A phenylalanine near the end of the chain, flanked by an isoleucine and an acidic pair, offers a large oily ring to any approaching protein. It belongs to the target, a DUF4325 domain-containing protein from Lachnospiraceae.

Target sequence: MTIKLKSFVNDAASKTNGLKLKIKLDAALYKKENISVDFEGINKYAFPFFNHSFVLLATPYGFQEIEQIEFLNISEDGMVIYKESMENAKFISELDEKQKRDVERIVNSIFDEK

The starting design is a three-helix minibinder of 68 residues: MSEREKRIAKKLYAIIDEIEEESKEKGSPIYEVVTKARELLEEGKFDDLETLREAAIMLIALMLKLQQ

Predicted complex (target, then binder):
């Protein structure tokens, strides 16, 4: 099954657009279909999109299954952003509890939170 | 952006500067990712606290990866 991004989003750059893709990907993954995502016409890419689509699905389905999804017409910039989003998610998922607390502490200090 | 959001963005620019310098020195592919993060901040694509927090989490993870 091929999901054409441009048919329902204008870019691959926002959380909202990522969640729209997540819903479609989740339905296809539940049916155990072979999936391709077509980025034709997409000229903006950012971490929130990938973090709220492919990354969110990596928890219930696993990174290996999500990484088998094929991409069509994605730019080099888009591929770099996607791969780094997934690599960061894997890295964070492998941190021990102290390291996870350190990340949270540093982020909270940037936002003046406890 | 509010004054609080501007203050947070300034801190993220400082973190970006450190990651860019270290990743370029090490020849790490992280350099391309952090350069893109800077462009998005400059374009105002991280314009509320939630998106700024996502950027911060990604930048801290990149910094930890450079230390490995």
């Amino acid at each position: 099954m091929t999901i054409k991004l441009k048919s329902f989003v204008n870019d691959a750059a926002s959380k909202t657009n990522g969640l729209k893709l997540k819903i479609k990907l989740d339905a296809a993954l539940y049916k155990k279909e072979n999936i391709s995502v077509d980025f034709e016409g997409i000229n903006k890419y950012a971490f929130p999109f990938f973090n709220h689509s492919f990354v969110l699905l990596a928890t219930p389905y696993g990174f290996q299954e999500i990484e088998q999804i094929e991409f069509l017409n994605i730019s080099e910039d888009g591929m770099v952003i996607y791969k780094e989003s997934m690599e960061n998610a894997k890295f964070i998922s492998e941190l021990d509890e102290k390291q996870k607390r350190d990340v949270e502490r540093i982020v909270n200090s940037i936002f003046d939170e406890k | 952006m509010s004054e609080r959001e501007k203050r947070i963005a300034k801190k993220l620019y400082a973190i970006i500067d450190e990651i860019e310098e270290e990743s370029k020195e090490k020849g790490s592919p992280i350099y391309e990712v952090v350069t893109k993060a800077r462009e998005l901040l400059e374009e105002g694509k991280f314009d509320d606290l939630e998106t700024l927090r996502e950027a911060a989490i990604m930048l801290i993870a990149l910094m930890l990866k450079l230390q490995q």

Every structure and binding outcome here is predicted by computation, and none is measured. In the starting model, the binder's third helix lies along target Phe111, Val107, Asn88 and Phe91, with its first helix also reaching Phe111. All mutations are in the binder, and each variant is built on and compared with the reference, the best design so far.

In which direction does changing methionine 58 to leucine push predicted binding? Nowhere much, and the reference stays. In the third helix, Met58 rests against target Phe47 and Asn88. Leucine keeps Asn88 and trades Phe47 for Phe91, plausibly an even exchange of one aromatic neighbour for another.

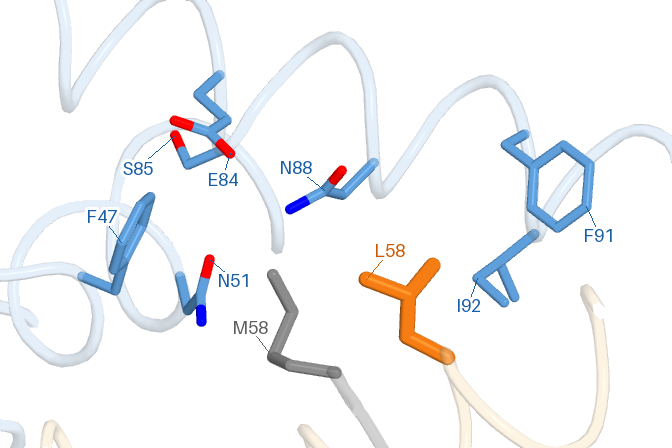
Methionine 58 to leucine near target Phe47, Asn88 and Phe91, with the old side chain gray, the new one orange and target residues blue. The close-ups each come from a single predicted structure, whose polar contacts are dashed; the discussion ignores those that don't recur across predictions.

Is isoleucine 8 to valine, together with glutamate 54 to glutamine, a neutral change? No, it is predicted to be very detrimental. Ile8 in the first helix meets target Phe111, and Glu54 in the third meets target His52. The variant cannot be placed reliably on the target, and either the shorter side chain or the lost charge could be responsible.

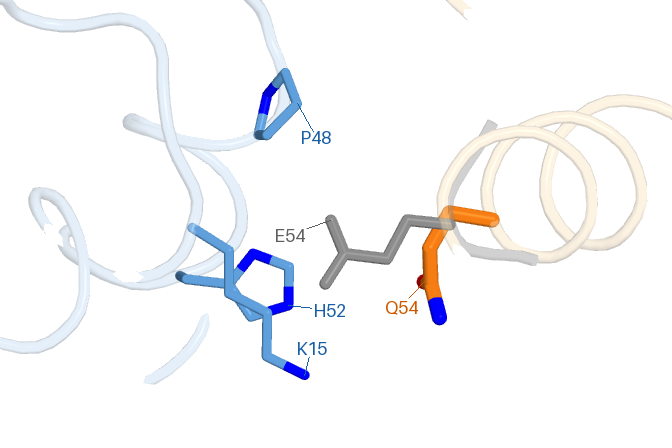
Glutamate 54 to glutamine beside target Lys15, Pro48 and His52.

How is the computed favourability of binding affected by mutating methionine 58 to isoleucine? It is essentially unaffected. The binder shifts, and the branched side chain touches target Asn88 and Ile92, leaving Phe47. This position seems to accept several hydrophobic shapes, and the reference retains methionine.

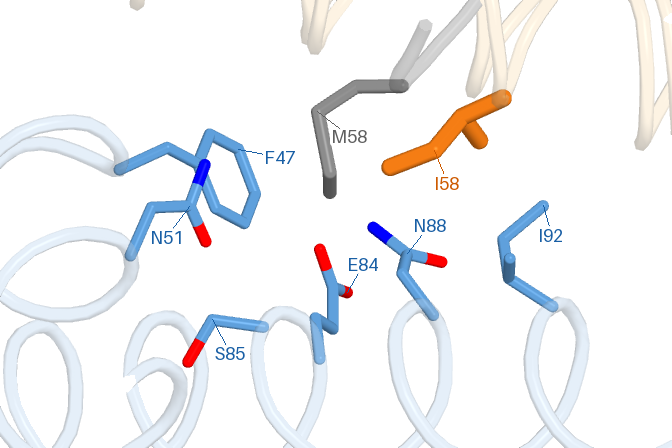
Methionine 58 to isoleucine among target Phe47, Asn88 and Ile92.

Does leucine 49 to tryptophan leave predicted binding unchanged? Yes, about unchanged, so leucine stays. Both side chains lie against target Phe111 from the start of the third helix. The binder settles differently with tryptophan, but the extra aromatic surface apparently adds no net benefit.

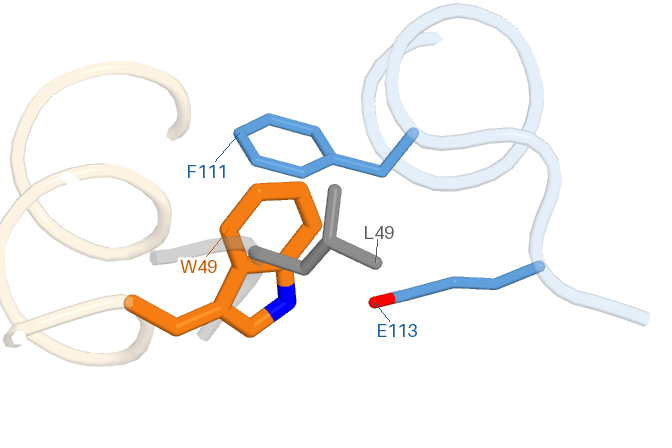
Leucine 49 to tryptophan by target Phe111 and Glu113, with the old binder overlaid on the new pose.

How does alanine 56 to isoleucine alter the way the binder recognises the target? Modelled recognition worsens greatly. Ala56, in the third helix, tucks its methyl group against target Val107 and Phe111. Isoleucine may be too bulky for that space, though the variant yields no dependable bound structure to confirm it.

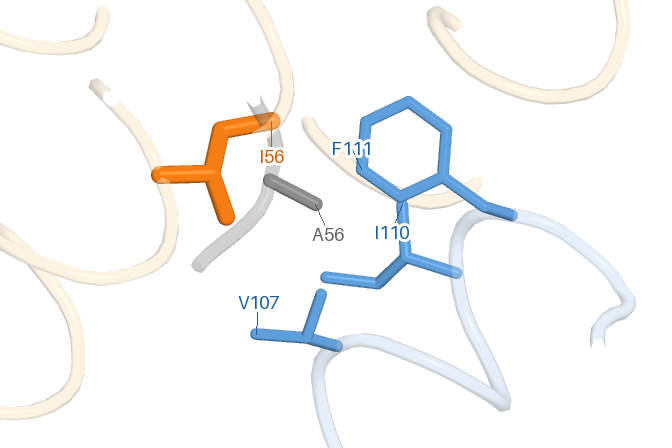
Alanine 56 to isoleucine next to target Val107, Ile110 and Phe111.

Would you keep or drop a variant with arginine 4 to valine and isoleucine 30 to arginine? Drop it; predicted binding suffers. Arg4 in the first helix hydrogen-bonds to the backbone of target Phe111, which a valine side chain cannot do. Ile30 in the second helix has no consistent target partner. With two mutations and an uncertain placement, the cause remains open.

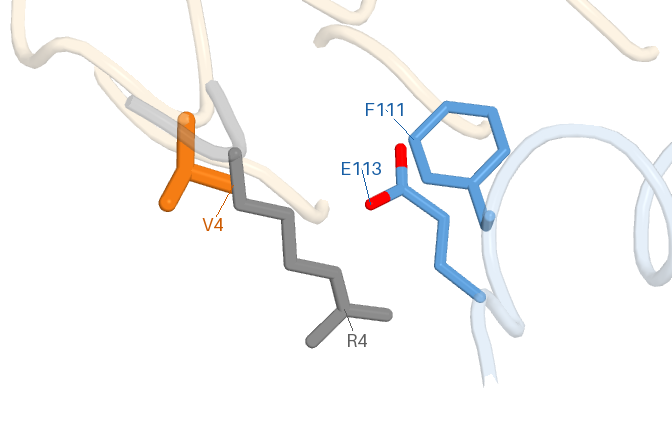
Arginine 4 to valine near target Phe111 and Glu113.

In which direction does lysine 45 to tyrosine push predicted binding? Sharply upward, and this variant becomes the reference. Lys45, in the loop before the third helix, holds its positive charge near target Lys44. Tyrosine instead nestles against target Ala13, Lys44 and Ala46, while binder Asp48 gains a salt bridge to target Lys15. The likely explanation is that one mutation both removes repulsion and adds packing.

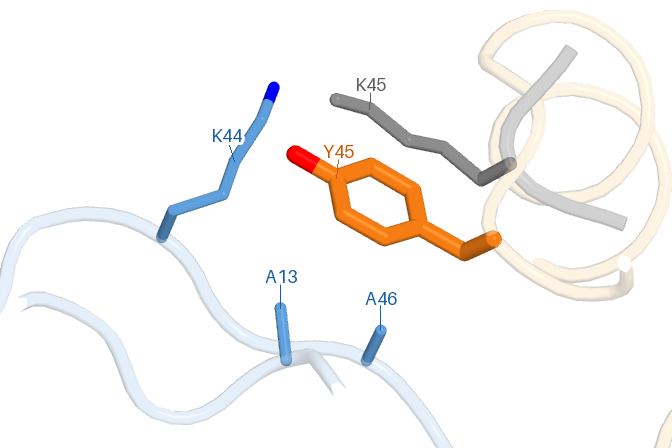
Lysine 45 to tyrosine beside target Ala13, Lys44 and Ala46.

Is phenylalanine 46 to tyrosine, paired with isoleucine 57 to serine, neutral for binding? No, the prediction is that it does harm. Either ring at loop position 46 meets target Pro48. In the third helix, however, Ile57 presses on target Ile92, which the small, polar serine only grazes. Lost hydrophobic contact is a reasonable suspect, although neither mutation is tested alone.

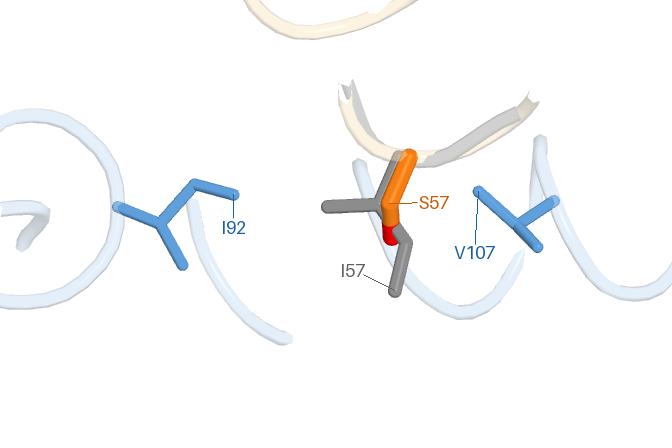
Isoleucine 57 to serine near target Ile92 and Val107.

What happens to the computed favourability of binding when threonine 51 changes to glutamate? It goes up, and Glu51 joins Tyr45 in the reference. Early in the third helix, threonine touches target Lys15 and Pro48, whereas glutamate touches only Lys15. A negative charge beside that lysine may help, but no salt bridge appears between them, so the contacts explain the gain only partly.

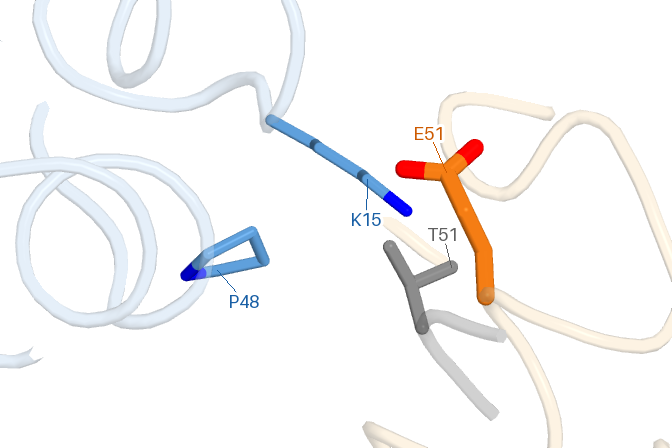
Threonine 51 to glutamate beside target Lys15 and Pro48.

Do alanine 61 to proline and lysine 65 to arginine leave binding unchanged? No, predicted binding falls steeply. Late in the third helix, Ala61 touches target Phe91 and Ile92, and proline retains only Ile92. Arginine preserves the lysine's salt bridge to target Glu84 and adds contact with Glu87 and Asn88. Proline's tendency to disrupt helices might outweigh those additions, but the two effects cannot be separated.

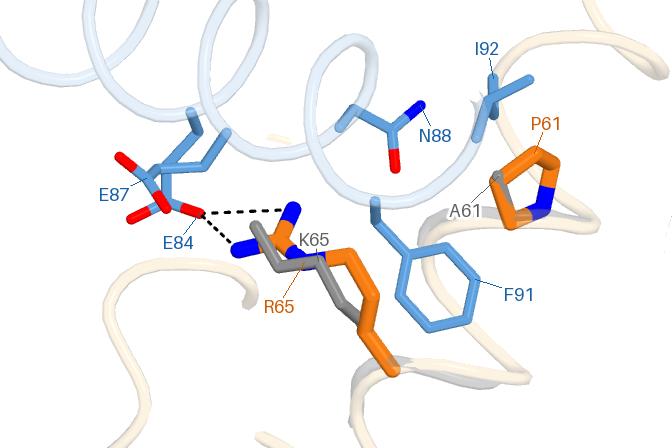
Alanine 61 to proline and lysine 65 to arginine, with target Glu84, Glu87, Asn88, Phe91 and Ile92.

How does alanine 61 to isoleucine alter recognition of the target? In the model, it becomes much worse. Isoleucine keeps target Phe91 and Ile92 and adds Asn88, yet binder Pro29, Ala37 and Leu40 lose contacts elsewhere. The larger residue may prop the surfaces apart, so a local gain in contact need not help the whole interface.

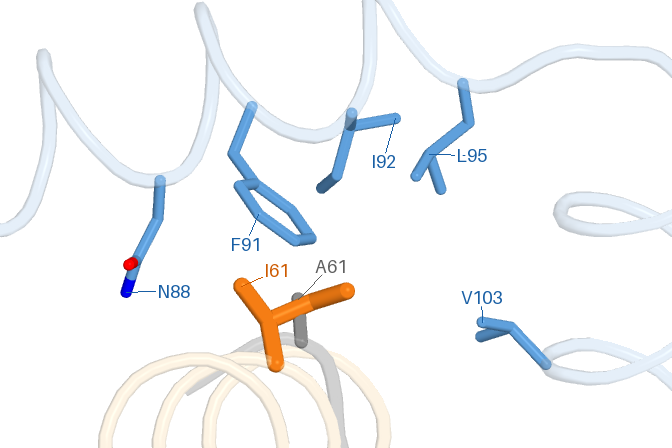
Alanine 61 to isoleucine among target Asn88, Phe91 and Ile92.

Would you keep the leucine 62 to phenylalanine variant or drop it? Drop it; binding is expected to suffer badly. In the third helix, Leu62 touches target Asn88 and hydrogen-bonds to it through the backbone. Phenylalanine preserves both interactions and also reaches target Phe47 and Glu84. These contacts do not account for the decline.

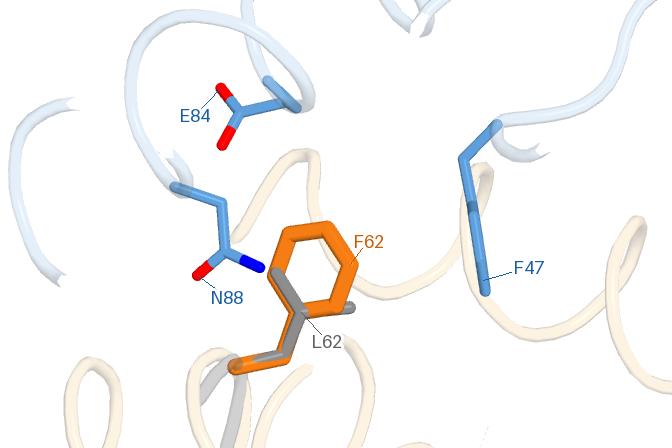
Leucine 62 to phenylalanine near target Phe47, Glu84 and Asn88.

Which way do arginine 4 to aspartate and phenylalanine 46 to isoleucine push predicted binding? Far downward. Arg4 bonds to the backbone of target Phe111 and pairs with Glu113, whereas aspartate sets one negative charge beside another. Binder Arg7 and Lys11 also lose their salt bridges to target Asp112, and Ile46 scarcely reaches target Pro48, where the ring rested. Charge repulsion and looser packing could both contribute.

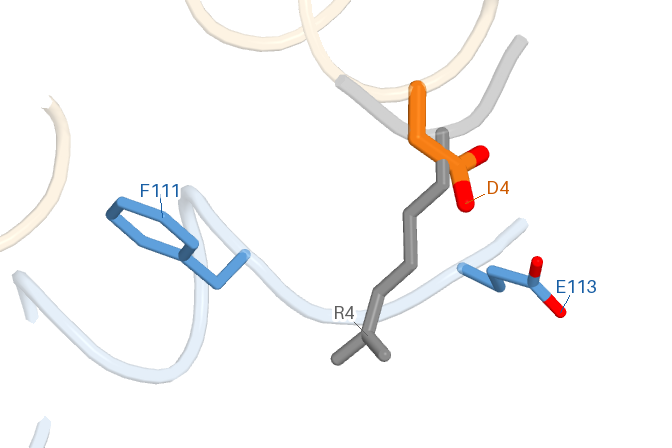
Arginine 4 to aspartate beside target Phe111 and Glu113.

Is combining methionine 58 to leucine with leucine 62 to phenylalanine a neutral change? No, it is computed to be strongly detrimental. The binder shifts, position 58 exchanges target Phe47 for Ile92, and position 62 leaves target Asn88 for Phe91. The first helix also loses its salt bridges to target Asp112. Since Phe62 alone fares very poorly, it is the likelier cause.

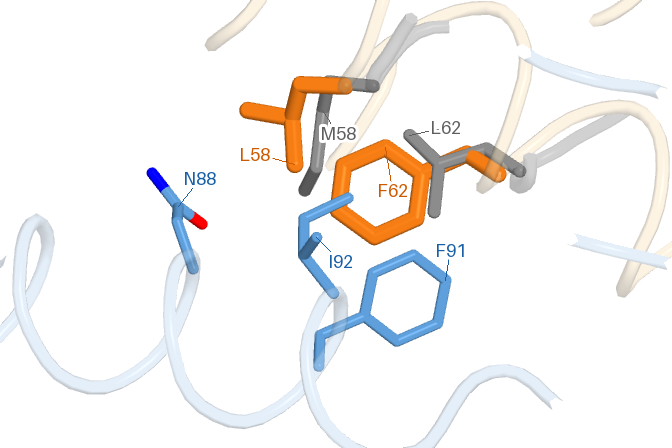
Methionine 58 to leucine and leucine 62 to phenylalanine by target Asn88, Phe91 and Ile92, with the old binder overlaid on the new pose.

How is the predicted favourability of binding affected by lysine 36 to leucine and leucine 40 to asparagine? It rises, and both second-helix mutations enter the reference. Lys36 touches target Ile81, while leucine spreads across Asp77, Val80 and Ile81. At position 40, asparagine gives up target Ala13 and Pro48, keeps Ala46, and hydrogen-bonds to the backbone of target Tyr45 and Phe47. The gain may come from broader packing, from the amide satisfying backbone polar groups, or from both.

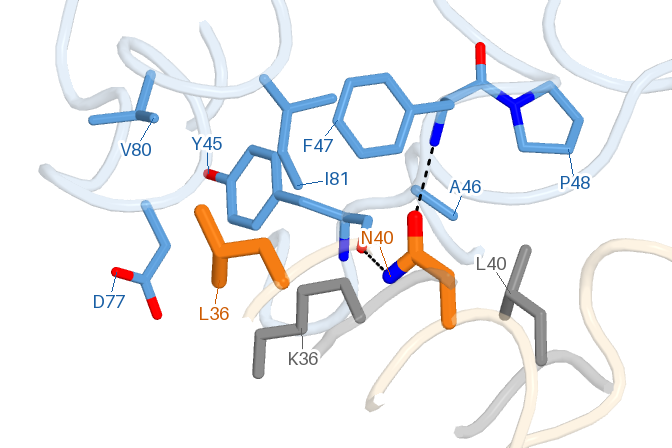
Lysine 36 to leucine and leucine 40 to asparagine, with target Tyr45, Ala46, Phe47, Asp77, Val80 and Ile81.

Do arginine 4 to lysine and methionine 58 to leucine leave modelled binding unchanged? Yes, roughly, and the reference stands. Lysine stays positive but merely brushes target Phe111, without arginine's hydrogen bond or its salt bridge to Glu113. Leu58 keeps target Asn88 and loses Phe47. Binder Leu36 and Asn40 gain packing against that ring, which may compensate.

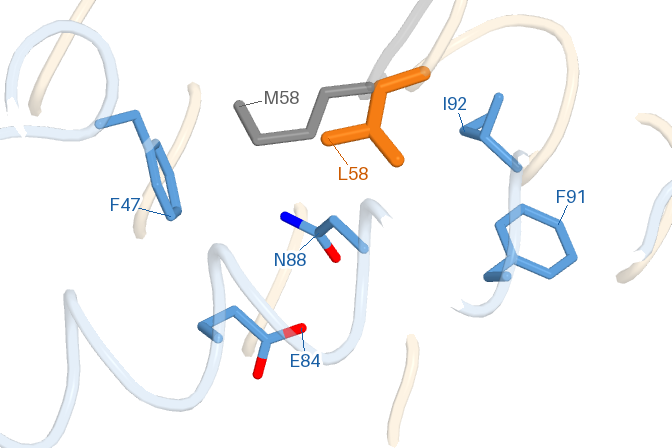
Methionine 58 to leucine among target Phe47, Glu84 and Asn88.

How does leucine 64 to alanine alter the way the binder recognises the target? Predicted recognition is about the same, and leucine is retained. Near the end of the third helix, Leu64 leans on target Phe91, which alanine hardly reaches. That contact seems dispensable, perhaps because binder Ala61 and Lys65 also meet the ring.

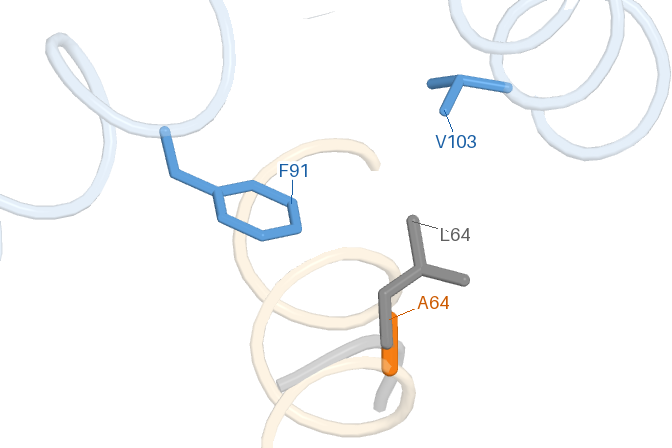
Leucine 64 to alanine near target Phe91 and Val103.

The best design overall carries lysine 36 to leucine, leucine 40 to asparagine, lysine 45 to tyrosine and threonine 51 to glutamate. It is predicted to be far better than the starting design, and its interface is modelled with confidence.

Final sequence: MSEREKRIAKKLYAIIDEIEEESKEKGSPIYEVVTLARENLEEGYFDDLEELREAAIMLIALMLKLQQ

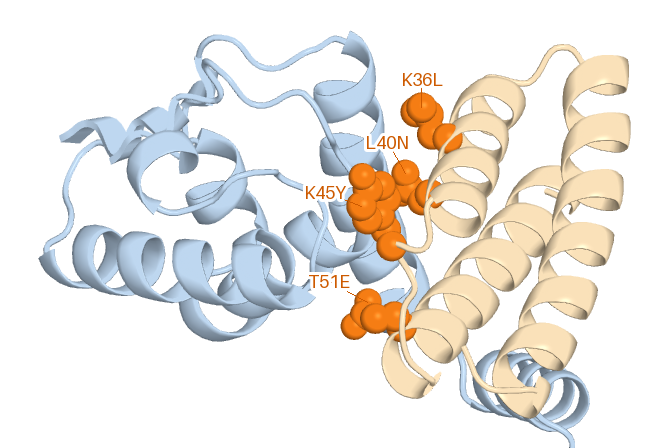
The final complex, with the target pale blue, the binder pale orange and side chains that differ from the start shown as orange spheres.

The predictions favour a binder that covers the target's hydrophobic patches and complements the charges around them. Binder Ile8, Leu49, Leu52 and Arg53 surround target Phe111, while nonpolar residues at binder positions 57, 58 and 60 meet target Ile92, Phe47 and Val107. Positive side chains at binder positions 4, 7 and 11 face target Asp112 and Glu113. The clearest gain comes from an uncharged aromatic at binder position 45, in place of a lysine near target Lys44. Further gains come from glutamate at 51, beside target Lys15, and from leucine at 36 combined with a hydrogen-bonding asparagine at 40.

The models also favour keeping small alanines at binder positions 56 and 61 and leucine at 62, since larger replacements fare much worse. Positions 49, 58 and 64 tolerate the other nonpolar residues tried there. An acid at position 4, serine at 57 and proline at 61 look best avoided, though that evidence comes only from paired mutations.